Researcher: A tryptophan sits among leucines and arginines in a mostly helical site on the zinc-ribbon domain-containing protein of Ectothiorhodospira magna.

The target is: MERCPNCRARVEGTDPCRRCGMALTLLVATQQTARNLTGQALEQLAQDRPQAARRLLTQAVALHRTPLNVRLLDWVTAMCPLAQTDAVVKGARAADAG

The starting minibinder is: SEEELAEKYKGDPKAFLESEDFKKEVEYVKENGSGPAAALVTAGIDIAKEALENAEDEEEAKETAALVTILLYVILKEGKKALAKQ

Modeller: The structures and binding changes we discuss are all computed, not measured. Substitutions are in the binder, and the residues they contact are the target's. Each variant is built on, and compared with, the best so far, our working design.

Researcher: Take Asp46 to Trp, Leu67 to Arg and Tyr73 to Trp. Asp46 grazes Arg71, Leu67 rests on Thr38 and Leu42, and Tyr73 meets Ala46. A colleague expects poorer binding. Do the predictions agree?

Modeller: Yes, much poorer. Neither new tryptophan finds a steady partner. Arg67 hydrogen-bonds to Arg35's backbone and touches Gly39 and Leu42, but binder Glu63 stops packing against Arg35. A charge beside Leu42 may be costly.

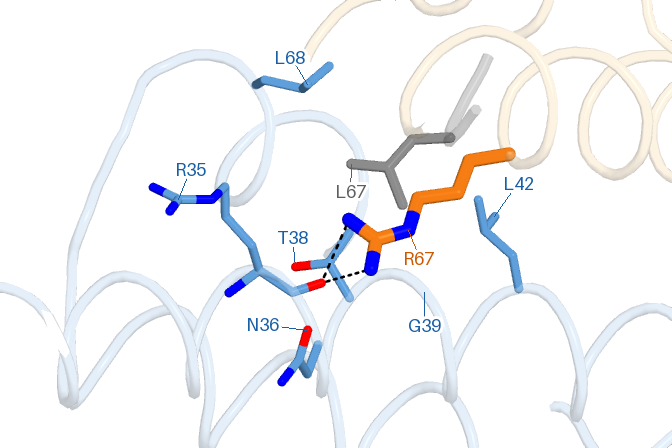
Leu67 to Arg near target Arg35, Thr38, Gly39 and Leu42, with the old side chain gray, the new one orange and the target blue. The close-ups each come from a single predicted structure, whose polar contacts are dashed; the text goes by what most predictions agree on, which may be fewer bonds.

Researcher: Is Ile47 to Glu, Glu63 to Lys and Leu71 to Tyr predicted to bind more strongly? Ile47 touches Arg71, Leu72 and Trp75; Glu63 forms a salt bridge with Arg35; Leu71 touches Leu42, Leu72 and Trp75.

Modeller: No, it appears far weaker, with no reliable docking. Polar groups probably suit that hydrophobic patch poorly, and lysine may repel Arg35.

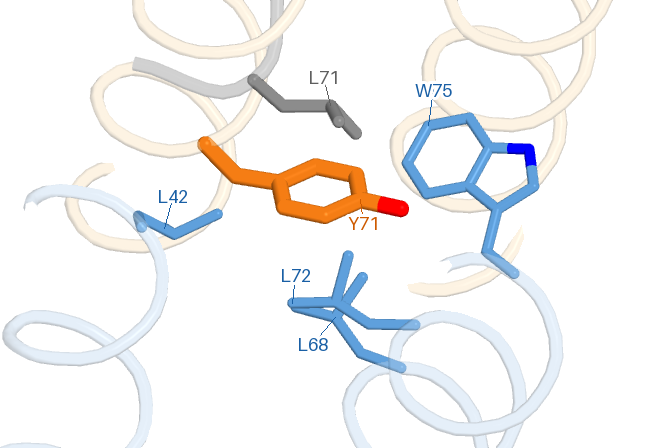
Leu71 to Tyr among target Leu42, Leu72 and Trp75.

Researcher: Are Gly44 to Trp, Glu63 to Asn and Ile70 to Tyr favourable together? Gly44 skims Trp75, Glu63 pairs with Arg35, and Ile70 leans on Leu42.

Modeller: No, strongly unfavourable in the model. The binder's placement becomes uncertain, perhaps because two large rings crowd the interface.

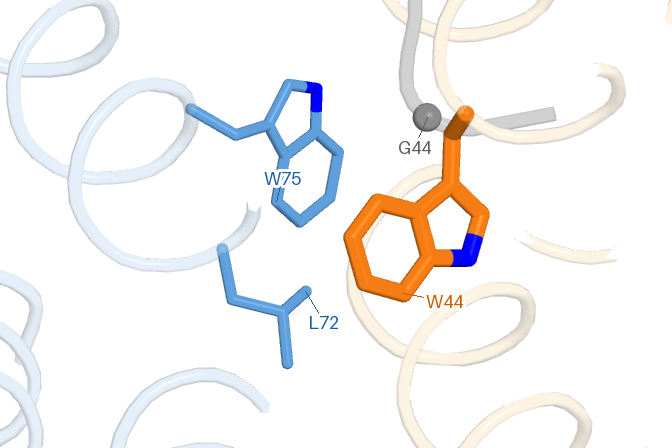
Gly44 to Trp, laid onto the earlier design's pose, near target Leu72 and Trp75.

Researcher: How do Leu40 to Pro, Ala43 to Trp and Leu71 to Val change binding? Leu40 touches Trp75 and Met79, with a backbone hydrogen bond to Trp75. Ala43 brushes Trp75, and Leu71 sits in the hydrophobic patch.

Modeller: They sharply erode predicted binding, leaving no trustworthy complex. Proline may distort the helix, tryptophan may not fit, and valine may fall short.

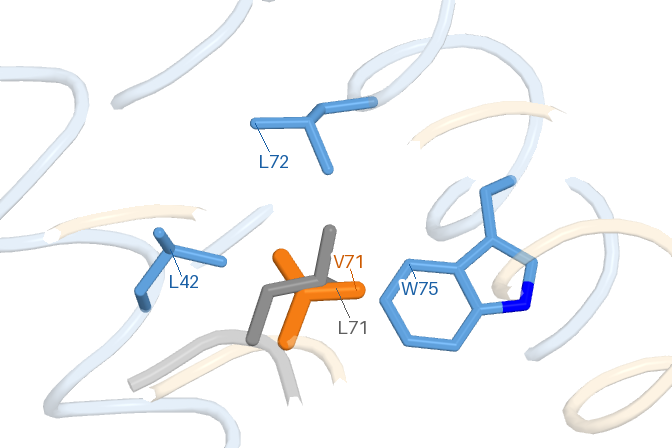
Leu71 to Val facing target Leu42, Leu72 and Trp75.

Researcher: Is binding lower or higher after Leu40 to Tyr, Ile75 to Val and Lys81 to Arg? The first two touch Trp75, and Lys81 pairs with Asp48.

Modeller: Neither; the prediction is essentially the same. Those contacts survive, probably explaining the tolerance, and Arg81 adds a hydrogen bond to Ala46's backbone. The working design stays.

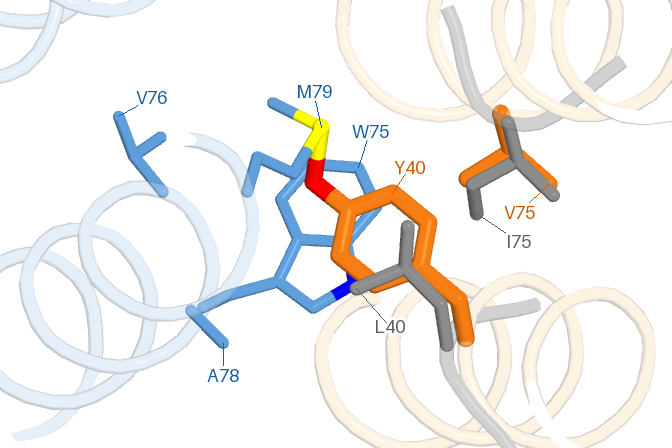
Leu40 to Tyr and Ile75 to Val near target Trp75 and Met79.

Researcher: My colleague expects poorer binding from Leu40 to Ala, Asp46 to Glu and Leu71 to Trp. Leu40 and Leu71 both meet Trp75, while Asp46 hardly reaches Arg71. Is that the prediction?

Modeller: Yes, it is poorer. Ala40 and Trp71 keep their partners, and Glu46 has none. But binder Ile47 loses Leu72, and binder Val74 and Ile75 lose Trp75, suggesting the bulky ring props the surfaces apart.

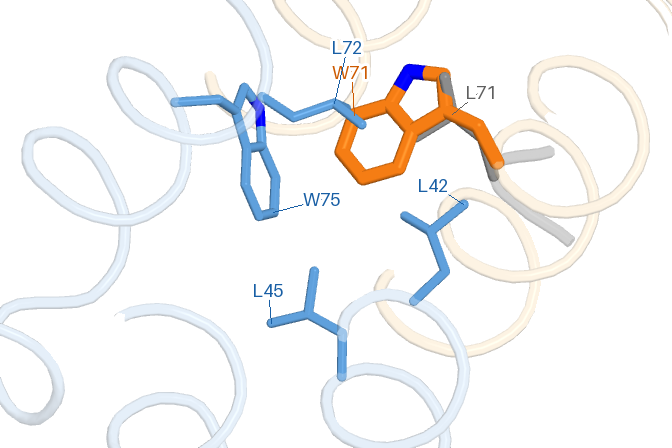
Leu71 to Trp among target Leu42, Leu45, Leu72 and Trp75.

Researcher: Is Ala43 to Val, Ile47 to Ser and Leu71 to Val predicted to bind more strongly? All three originals border Trp75, Ala43 only faintly.

Modeller: No, it appears much weaker, with no dependable pose. Shrinking positions 47 and 71 together likely leaves the target's Leu72 and Trp75 poorly covered.

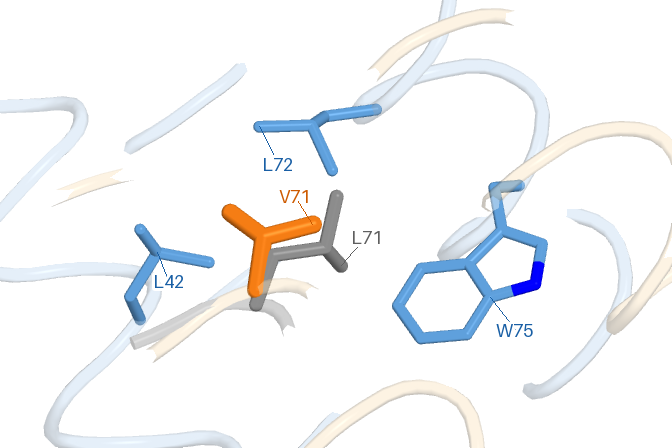
Leu71 to Val beside target Leu42, Leu72 and Trp75.

Researcher: Are Ile47 to Gly, Ile70 to Tyr and Val74 to Asp favourable? Ile47 covers Arg71, Leu72 and Trp75, Ile70 meets Leu42, and Val74 touches Leu45, Ala46 and Trp75.

Modeller: No, the prediction is very unfavourable, and the docking is unresolved. Glycine removes a packing side chain, and aspartate would probably bury a charge.

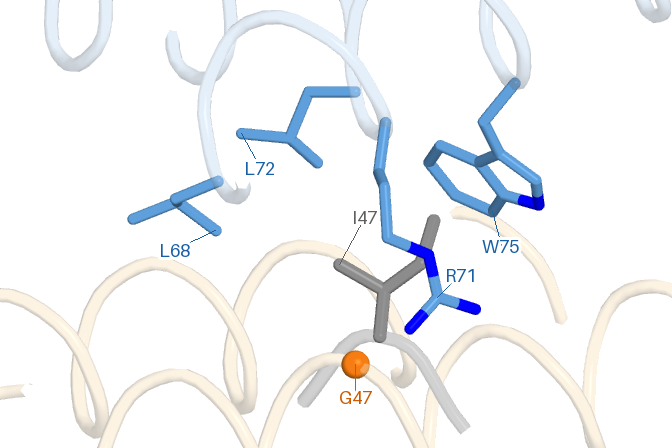
Ile47 to Gly, laid onto the earlier design's pose, near target Arg71, Leu72 and Trp75.

Researcher: What do Glu63 to Gln, Ile70 to Leu and Lys85 to Ala do? Glu63 pairs with Arg35, Ile70 touches Leu42, and Lys85 has no steady partner.

Modeller: They boost predicted binding, and all three enter the working design. Gln63 trades the salt bridge for hydrogen bonds to Gln32 and Arg35, Leu70 keeps Leu42, and Ala85 stays clear. The amide or leucine's shape may help, but neither is isolated.

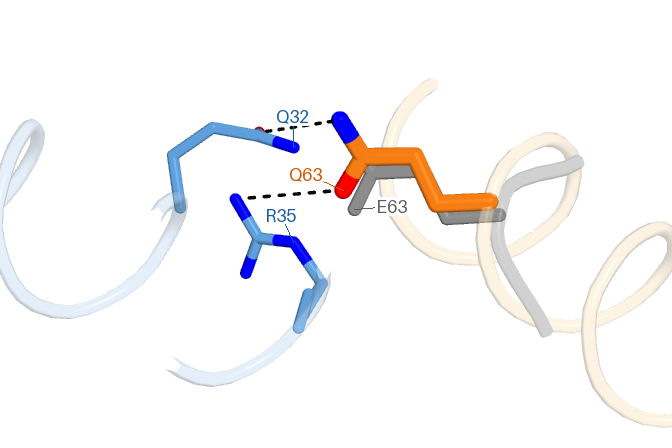
Glu63 to Gln near target Gln32 and Arg35.

Researcher: Is binding lower or higher after Asp46 to Glu, Leu70 to Ala and Gln86 to Lys? Asp46 grazes Arg71, Leu70 touches Leu42, and Gln86 is free.

Modeller: Lower, by prediction. The three positions keep much the same contacts, and binder Leu67 gains Leu68. Binder Glu78 comes close to the like-charged Asp48, which might hurt, but the cause is unclear.

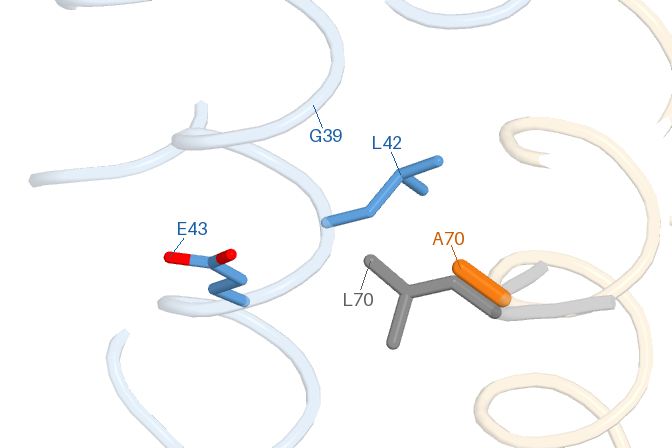
Leu70 to Ala near target Gly39, Leu42 and Glu43.

Researcher: My colleague expects poorer binding from Ala43 to Ile, Leu70 to Ala and Tyr73 to Ser. Ala43 skims Arg71 and Trp75, Leu70 meets Leu42, and Tyr73 meets Ala46. Does the model agree?

Modeller: No, predicted binding is comparable. Ile43 nestles against Trp75 and Ala70 keeps Leu42, while Ser73 and binder Val74 lose Ala46. Gains may offset losses, and alanine at 70 is evidently not always costly.

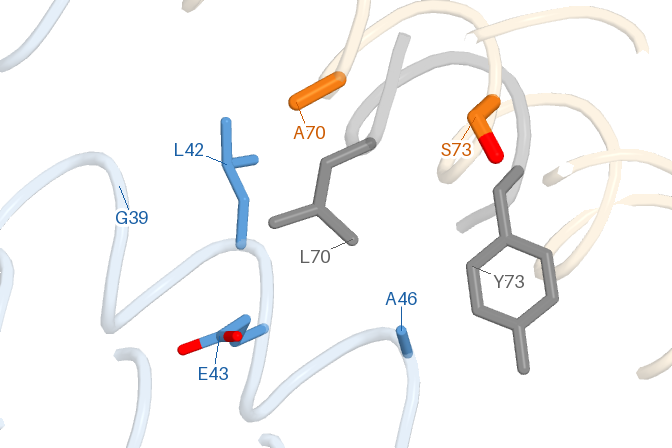
Leu70 to Ala and Tyr73 to Ser near target Leu42 and Ala46.

Researcher: Is Leu40 to Glu, Ala43 to Gly and Gln63 to Asn predicted to bind more strongly? Leu40 touches Trp75 and Met79, Ala43 skims Arg71 and Trp75, and Gln63 hydrogen-bonds to Gln32 and Arg35.

Modeller: No, it appears comparable. Asn63 loses those bonds but still touches Arg35, and Gly43 grazes Trp75. Glu40 keeps its contacts, including the backbone hydrogen bond, which may explain why quite different side chains serve there.

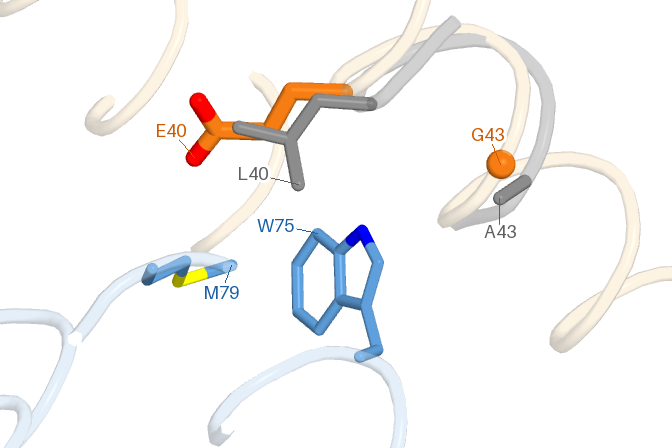
Leu40 to Glu and Ala43 to Gly near target Trp75 and Met79.

Researcher: Are Ala43 to Ser, Asp46 to Asn and Glu78 to Ile favourable? The first two only brush the target, and Glu78 lies against Met79.

Modeller: Yes, the prediction is favourable, and all three join the working design. Ser43 grazes Trp75 and Asn46 has no steady partner. Ile78 touches both Trp75 and Met79, although binder Leu40 loses its packing on Trp75 and binder Lys77 loses Ala46. Replacing an acid near Asp48 with a hydrophobic group plausibly helps, though it is not tested alone.

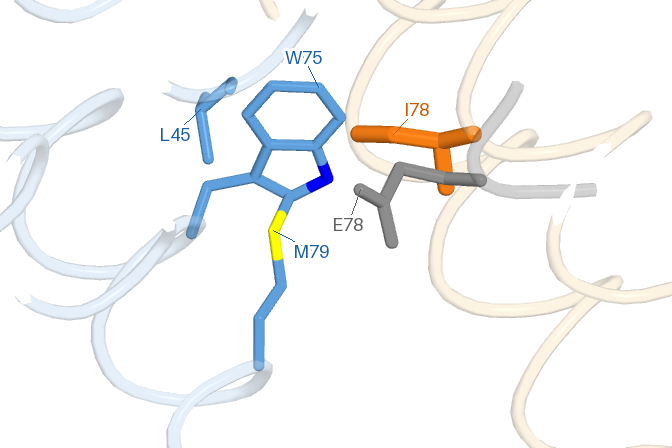
Glu78 to Ile near target Leu45, Trp75 and Met79.

Researcher: How do Glu20 to Asp, Pro36 to Glu and Leu70 to Glu change binding? Only Leu70 has steady contacts, with Gly39 and Leu42.

Modeller: They leave predicted binding as is. The other two stay clear, while Glu70 loses Gly39 but keeps Leu42, perhaps packing with its carbon chain while its charge stays in water.

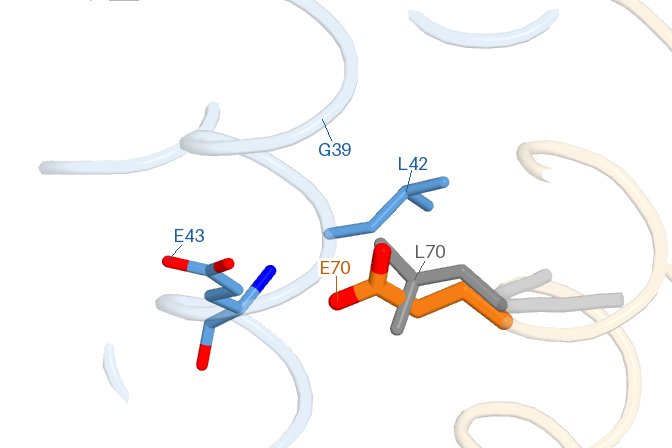
Leu70 to Glu near target Gly39, Leu42 and Glu43.

Researcher: Is binding lower or higher after Glu27 to Ser, Leu70 to Glu and Ala82 to Leu? Again only Leu70 touches the target, at Gly39 and Leu42.

Modeller: Neither, in the model. Ser27 and Leu82 find no partner, and Glu70 keeps Leu42 despite approaching the target's Glu43. That suggests a forgiving edge position.

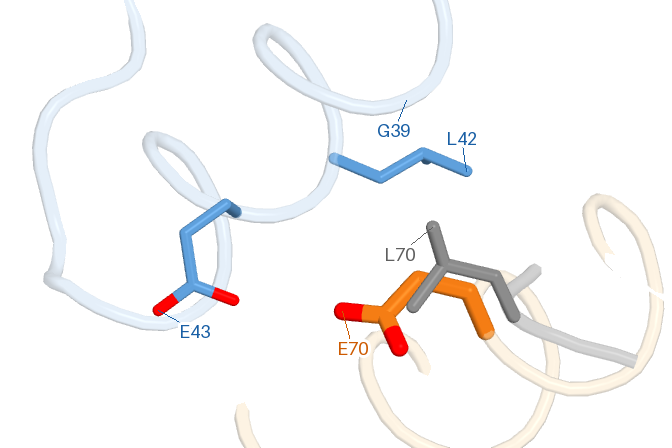
Leu70 to Glu beside target Leu42 and Glu43.

Researcher: My colleague expects poorer binding from Ser43 to Ala, Gln63 to Glu and Thr69 to Asn. Ser43 skims Trp75, Gln63 hydrogen-bonds to Arg35, and Thr69 is free. Is that predicted?

Modeller: No, it is comparable. Ala43 still grazes Trp75, Glu63 restores the salt bridge, and Asn69 stays clear. Since two adopted substitutions revert without evident cost, the earlier gains may owe more to Leu70 and Ile78.

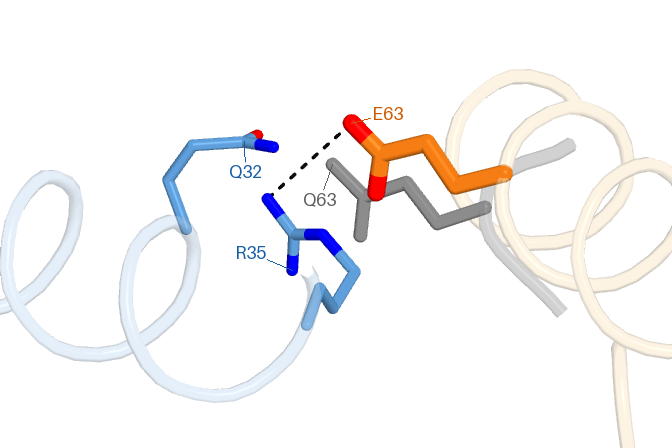
Gln63 to Glu near target Gln32 and Arg35.

Researcher: Is Glu50 to Ile, Glu56 to Lys and Asp57 to Ala predicted to bind more strongly? Glu50 pairs with Arg71; the others are loop residues without steady contacts.

Modeller: No, it appears comparable. The loop stays clear, Ile50 lies against Arg71, and binder Ser43 gains a hydrogen bond to Trp75. These may compensate for the lost salt bridge, and the working design stays.

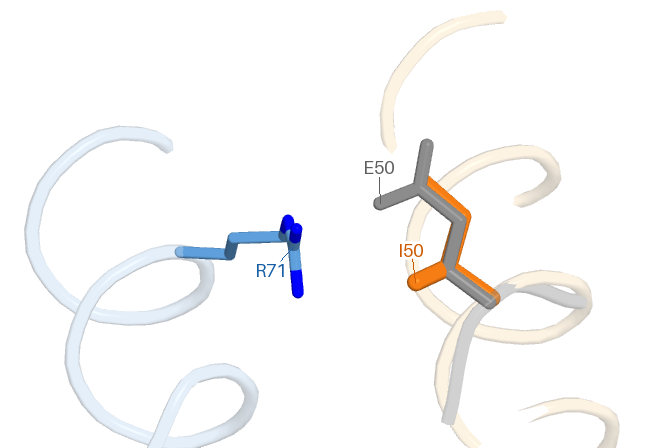
Glu50 to Ile beside target Arg71.

Researcher: Which design is best overall?

Modeller: The one carrying Ser43, Asn46, Gln63, Leu70, Ile78 and Ala85. It is predicted to bind better than the start, with a confidently modelled interface.

Its sequence is: SEEELAEKYKGDPKAFLESEDFKKEVEYVKENGSGPAAALVTSGINIAKEALENAEDEEEAKQTAALVTLLLYVILKIGKKALAAQ

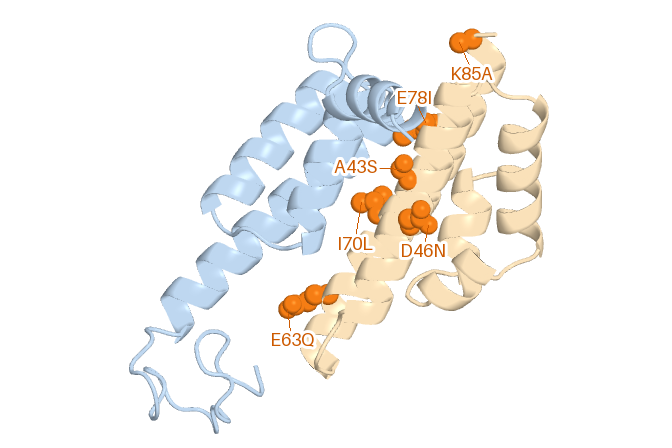
The final complex, with the target pale blue, the binder pale orange and side chains that differ from the start as orange spheres.

Researcher: What does this target want from a binder?

Modeller: The predictions favour medium-sized hydrophobic side chains against its Leu42, Leu72, Trp75 and Met79: binder Ile47, Leu71, Val74 and Ile78, supported by Leu67 and Ile or Val at 75. Every variant altering 47, 67, 71 or 74 fares worse, though always alongside other substitutions.

Around that core, they favour Gln or Glu at 63 facing the target's Arg35, and Lys or Arg at 81 facing its Asp48. Binder positions 40, 50 and 70 accept both hydrophobic and acidic residues. The predictions argue against charges or cavities in the core, proline at 40, and large rings at 43, 44, 70 or 71.